Notes on a minibinder for a clostridial STAS domain-containing protein

The target is a STAS domain-containing protein from Clostridium, shown here as what may be one domain of a longer chain. The chosen site makes mixed demands. An exposed strand offers backbone groups for pairing, large aromatic side chains stand beside it, and acidic and basic residues both lie close by. A binder has to cover the aromatics, match the charges and leave few polar groups without partners. The structures and the binding effects alike are calculated; none of them has been measured.

Target sequence: MFLKDGNYNEFGIEVSFNEFELYLNEISEETITLDIHGIVQTQVTFEQFCWYINEYKHSNKRTLVLEDLTESICSVFIDMKDIKHIIKGVHFYEDSYILILKHNIMYRLIVEY
Starting minibinder, 64 residues: MPRLRRPQRIIIDDDDPDDEDIRFPLRRIRDSEIREEIDEDGNRVYYFTYERNGRERTAYIELR

In the starting model, binder strand residues 9 to 12 run beside the target strand, and Ile10 and Ile12 share backbone hydrogen bonds with target Ile53, Glu55 and Lys57. Around them, binder Leu26 packs on target Tyr52, Arg23 lies on Phe77, and Asp13 and Asp14 sit by His58. This design is the first parent sequence, and a mutant replaces it only by ranking better.

The first mutant carries I11L, E20K and I22M. In the parent sequence, strand residue Ile11 packs on target Glu55. Glu20, in the first helix, rests on Ser59 and makes a backbone hydrogen bond to Lys61, while loop residue Ile22 makes one to Tyr56. The mutant is predicted to impair binding, so the parent sequence stays. The model gives no docked arrangement firm enough to show new contacts. E20K may contribute, since it brings a positive charge towards Lys61.

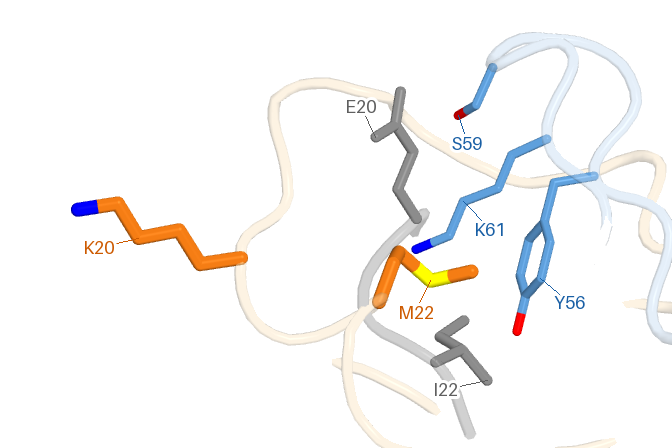
Close-up of I22M and E20K, with old side chains gray, new ones orange, and target Tyr56, Ser59 and Lys61 blue. Throughout, dashed lines are the polar contacts of just the one model drawn; the description keeps to bonds found in a majority of the models.

The next mutant combines M1F and I22F. Met1, in the leading loop, has no lasting contact with the target, and Ile22 offers its backbone bond to Tyr56. This pair ranks better and becomes the parent sequence. Phe22 keeps the backbone bond and also packs on Tyr56, whereas Phe1 still finds no steady partner. Phe24 loses a backbone bond to Tyr52. The added aromatic contact at Tyr56 is a plausible reason, though the two mutations are not separated.

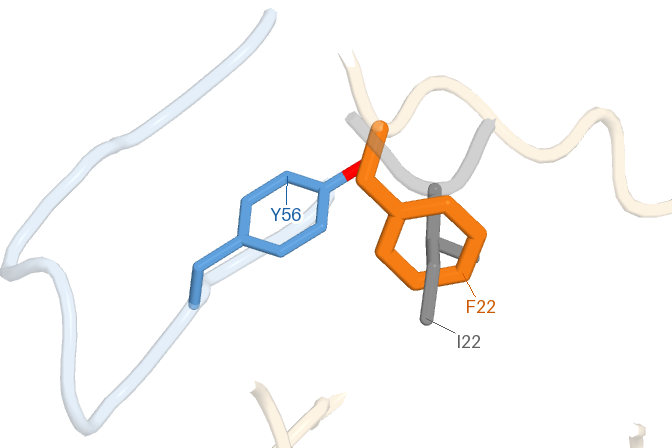
Close-up of I22F beside target Tyr56.

Now come R9K, R23E and L26K. Arg9, on the binder strand, packs on target Ile53 and Glu55 and forms a salt bridge with Glu55. Loop residue Arg23 covers Phe77 and pairs with Asp79. Leu26, in the second helix, packs on Tyr52 and makes a backbone bond to it. Affinity is expected to fall, and the parent sequence is kept. The docked position is too uncertain to read. R23E probably does not help, because it sets a negative charge near Asp79.

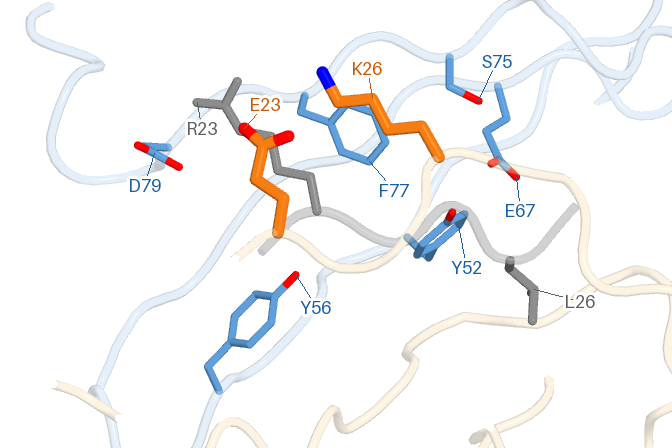
Close-up of L26K and R23E, with the mutant laid onto the earlier pose and target Tyr52, Tyr56, Glu67, Ser75, Phe77 and Asp79 drawn.

Another mutant brings P7Q, D13V and D16L, all in loops. Pro7 packs on target Tyr52, Asp13 lies against Lys57, and Asp16 makes only slight contact with Ser59. The combination ranks worse and is set aside. Again no reliable placement emerges. D13V takes a negative charge away from Lys57, which may be part of the cost.

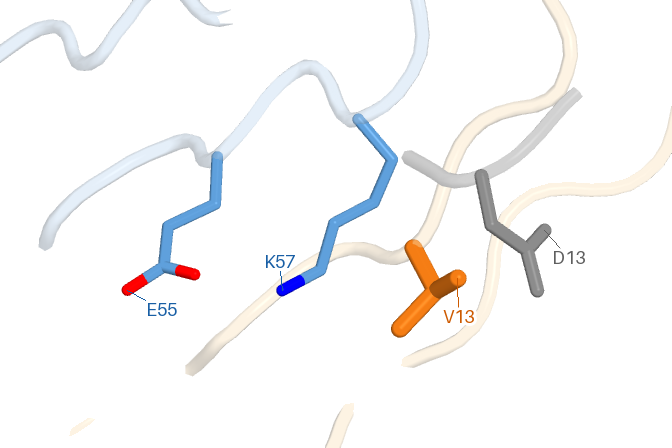
Close-up of D13V, with the mutant laid onto the earlier pose and target Glu55 and Lys57 drawn.

R6S, P7G and R64Q are tried together. Arg6 grazes target Asn25 and Ser28, Pro7 packs on Tyr52, and Arg64, at the chain's end, grazes Asn25. The mutant is predicted to improve binding and is the new parent sequence. Ser6 now hydrogen-bonds to Ser28 and to the backbone of Trp51, and packs on Trp51. Gly7 pairs with Trp51 through its backbone, while Gln64 has no steady contact. The binder also shifts: Asp21 forms a salt bridge with Lys61, but Leu26 lets go of Tyr52. Smaller side chains probably let this loop lie closer to the target, though the share of each mutation is unknown.

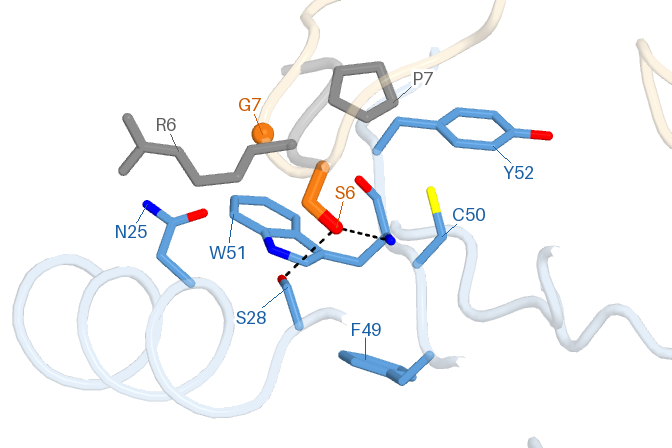
Close-up of R6S and P7G, with target Asn25, Ser28, Phe49, Cys50, Trp51 and Tyr52.

The following mutant has G7M, R9P and R27S. Gly7 holds its backbone pairing with target Trp51, Arg9 packs on Ile53 and now forms a salt bridge with Glu21, and Arg27, in the second helix, packs on Leu69. Binding is predicted to be impaired by a large margin, so the parent sequence remains. No dependable pose is left to examine. Proline suits a paired strand poorly and carries no charge for Glu21, so R9P is a likely contributor.

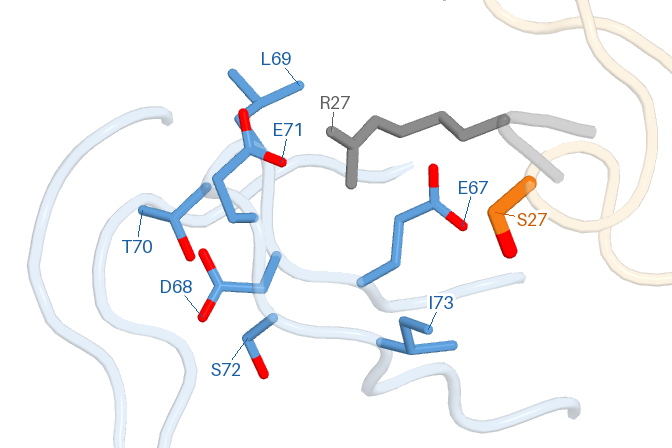
Close-up of R27S, with the mutant laid onto the earlier pose and target residues Glu67 to Ile73 drawn.

R9W, L26P and R28Q follow. Arg9 has the contacts just described, Leu26 only brushes target Tyr52, and Arg28, also in the second helix, packs on Ile73. This mutant ranks worse and is not carried forward. Trp9 packs on Ile53, Glu55 and Arg62, and Gln28 hydrogen-bonds to Glu67 and to the backbone of Asp68, but Pro26 touches nothing steadily. As the pose shifts, Asp21 loses Lys61. The new contacts seem not to repay the two lost salt bridges.

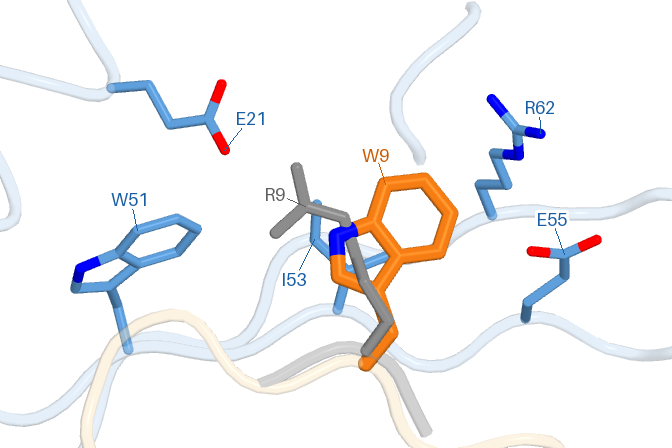
Close-up of R9W, with target Glu21, Trp51, Ile53, Glu55 and Arg62.

S6R, Q8L and R23V make up the next mutant. Ser6 bonds to target Ser28 and the Trp51 backbone, Gln8 pairs with Ile53 through its backbone, and Arg23 lies on Phe77, paired with Asp79 but uncomfortably near Lys61. The predicted affinity is about unchanged, and the parent sequence stays. Arg6 packs on Asn25 instead, Leu8 keeps only the backbone pairing, and Val23 still covers Phe77. Arg9 gains Glu55 while Gly7 loses Trp51, so gains and losses appear to balance.

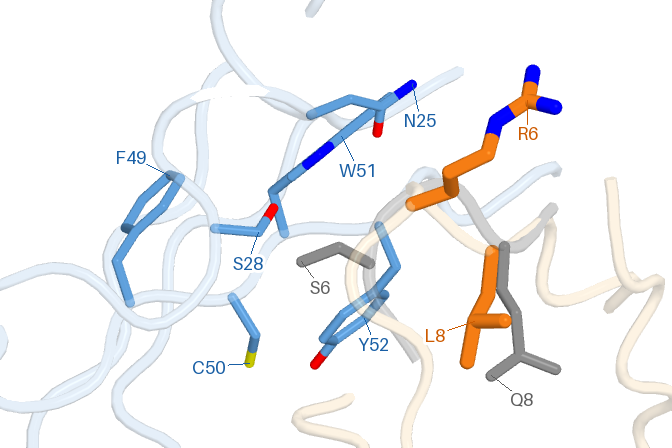
Close-up of S6R and Q8L, with target Asn25, Ser28, Phe49, Cys50, Trp51 and Tyr52.

D13E, R23S and Q64R are made together. Asp13 packs on target Lys57, Arg23 has the contacts just given, and Gln64 has none that last. The result is expected to reduce affinity, and the parent sequence holds. Glu13 still packs on Lys57, Ser23 still reaches Phe77, and Arg64 gains a salt bridge with Glu21. Asp21, however, loses both Tyr56 and its salt bridge with Lys61, which may outweigh that gain.

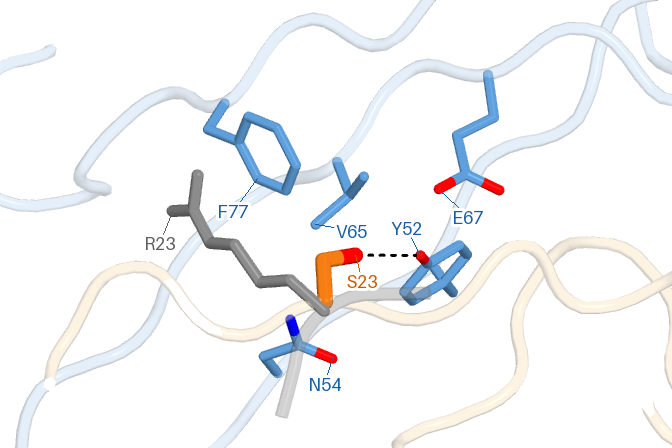
Close-up of R23S, with the old binder laid onto the new pose and target Tyr52, Asn54, Val65, Glu67 and Phe77 drawn.

The next set, L4F, R5S and S6D, changes the leading loop. Leu4 packs on target Tyr52, Arg5 skims Cys50 and Trp51, and Ser6 keeps its bonds to Ser28 and the Trp51 backbone. The mutant ranks worse, leaving the parent sequence in place. Phe4 finds no steady contact and Ser5 only skims Trp51, yet Asp6 retains both hydrogen bonds and packs on Cys50 and Trp51. These contacts do not clearly explain the decline.

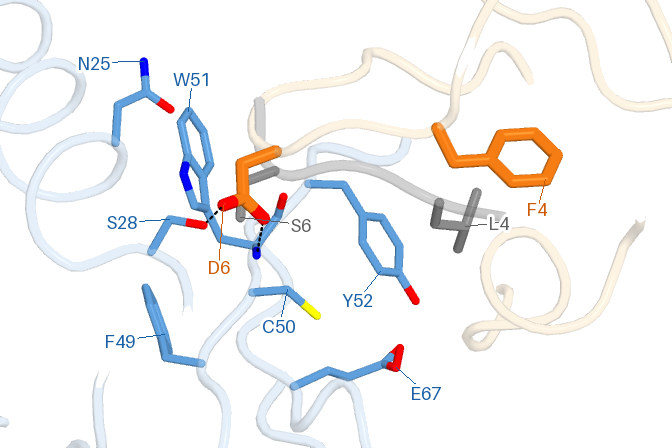
Close-up of S6D and L4F, with target Asn25, Ser28, Phe49, Cys50, Trp51, Tyr52 and Glu67.

Q8F and F22I are paired, the second restoring the starting residue. Gln8 touches target Ile53 through its backbone alone, and Phe22 likewise holds Tyr56. Binding is predicted to improve by a large margin, and this becomes the parent sequence. Phe8 keeps the backbone pairing and packs on Tyr52, while Ile22 keeps its bond to Tyr56. Arg9 exchanges Glu21 for Glu55. Aromatic cover over Tyr52 is a likely source of the gain, but F22I comes with it.

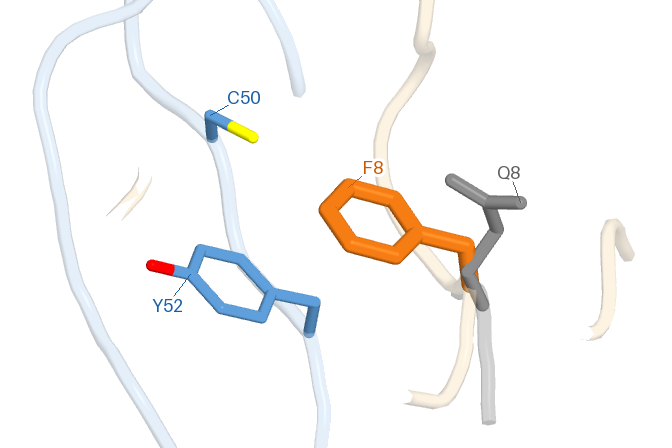
Close-up of Q8F, with target Cys50 and Tyr52.

F24M, L26I and R30F come next. Loop residue Phe24 makes a backbone bond to target Tyr52. Leu26 packs on Tyr52 and Leu69, with backbone bonds to Tyr52 and Glu67, and Arg30, in the same helix, hydrogen-bonds to the backbone of Leu69. This mutant ranks far worse and is dropped. Met24 only grazes Tyr52, Ile26 keeps Glu67 but loses the backbone bond to Tyr52, and Phe30 packs on Leu69 without a hydrogen bond. The lost polar contacts probably cost more than Phe30 adds.

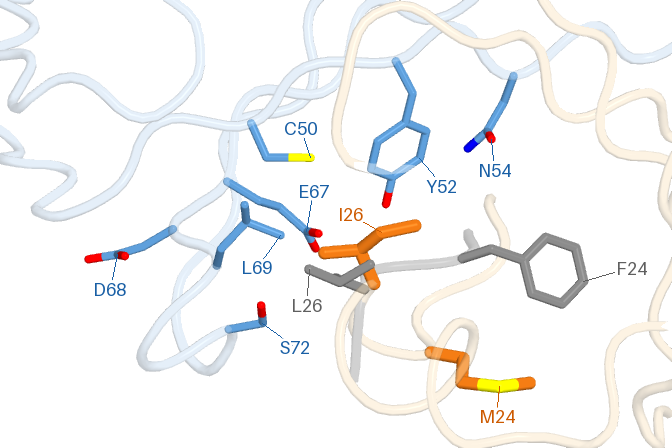
Close-up of L26I and F24M, with target Cys50, Tyr52, Asn54, Glu67, Asp68, Leu69 and Ser72.

F8Y, I12T and I29V are then combined. Phe8 packs on target Tyr52, strand residue Ile12 packs on Asn54 and Tyr56 between its backbone bonds, and Ile29, in the second helix, packs on Tyr52. Affinity is expected to drop sharply, so the parent sequence stands. Tyr8 preserves both contacts of Phe8. Thr12 keeps its backbone bonds and Tyr56 but leaves Asn54, and Val29 no longer reaches the target. Reduced nonpolar cover is the likeliest cause.

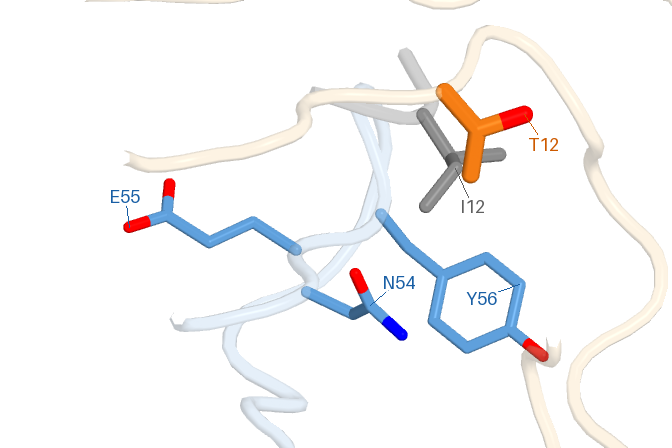
Close-up of I12T, with target Asn54, Glu55 and Tyr56.

Another mutant holds L4R and D21S. Leu4 now barely meets target Leu69, while Asp21, in the first helix, packs on Tyr56 and forms a salt bridge with Lys61. The pair is predicted to impair binding severely and goes no further. Neither Arg4 nor Ser21 has a steady contact, and Asp15 loses Tyr56. Serine has no charge to offer Lys61, a probable part of the loss.

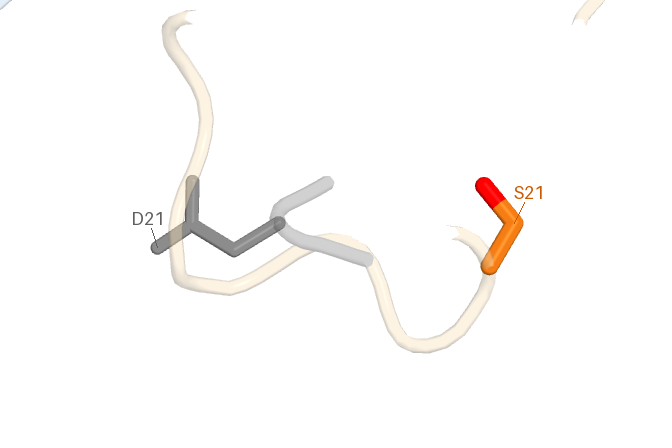
Close-up of D21S, with the old binder laid onto the new pose and no target residue close enough to be drawn.

S6I and D15E are tested together. Ser6 has its bonds to target Ser28 and the Trp51 backbone; loop residue Asp15 packs on Tyr56 and His58 and hydrogen-bonds to Ser59 and to the backbone of residues 57 to 59. The mutant ranks far worse, and the parent sequence is retained. Ile6 packs only on Asn25, and Glu15 only on His58. Isoleucine cannot replace serine's hydrogen bonds, and the longer acid seems to lose those of aspartate.

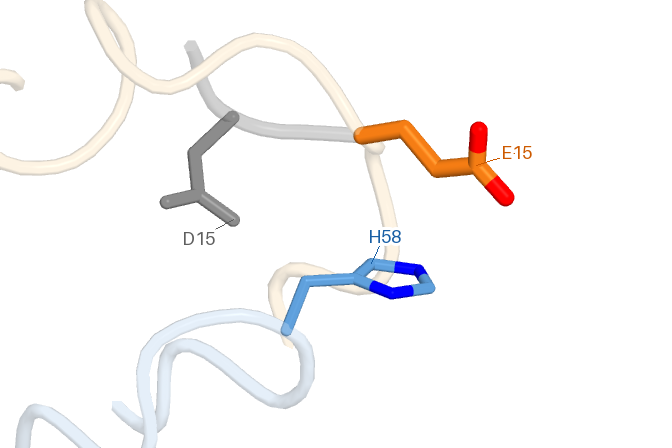
Close-up of D15E, with the old binder laid onto the new pose and target His58 drawn.

D14S, E20D and P25T form the next mutant. Asp14 just meets target His58, Glu20 has no steady contact, and loop residue Pro25 packs on Phe77. This one ranks better and replaces the parent sequence. Asp20 packs on Tyr56, hydrogen-bonds to Ser59 and makes a backbone bond to Lys61. Ser14 still only meets His58, and Thr25 still covers Phe77. The shorter acid probably fits better beside Ser59, although the three mutations are not separated.

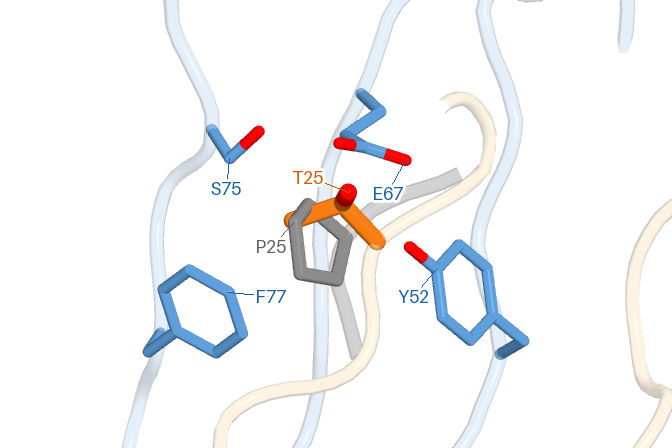
Close-up of P25T, with target Tyr52, Glu67, Ser75 and Phe77.

That mutant is the best design overall, and it ranks far better than the starting one by the same predictions.

Final sequence: FPRLRSGFRIIIDSDDPDDDDIRFTLRRIRDSEIREEIDEDGNRVYYFTYERNGRERTAYIELQ

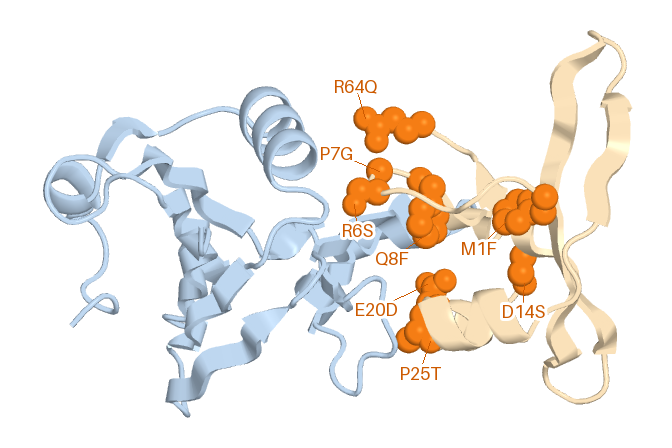
The whole final complex, with the target pale blue, the binder pale orange, and side chains that differ from the start as orange spheres.

Taken together, the predictions favor a binder that pairs its strand with the target's and covers the aromatics beside it. Positions 10 and 12 carry the backbone pairing, and position 12 is best kept as isoleucine. Position 9 favors arginine, which can pair with Glu55 or Glu21; lysine, proline and tryptophan all appear in weaker mutants. Position 8 favors phenylalanine over Tyr52, while leucine there brings no gain.

In the loop facing Trp51, glycine at 7 and serine at 6 look favorable, but arginine at 6 once ranks about level. Near Lys57, Ser59 and Lys61, acidic residues suit positions 13, 15, 20 and 21, and aspartate appears in the better designs more than glutamate. Leucine at 26 suits Tyr52 and Leu69, and arginine at 30 holds the Leu69 backbone. Position 22 accepts isoleucine or phenylalanine, and position 23 tolerates valine over Phe77. The changes to avoid are positive charge near Lys61, negative charge near Asp79, proline in the paired strand, and nonpolar replacements for side chains that hydrogen-bond. Most of these mutations were tried in groups, so each lesson is a lead rather than a proven rule.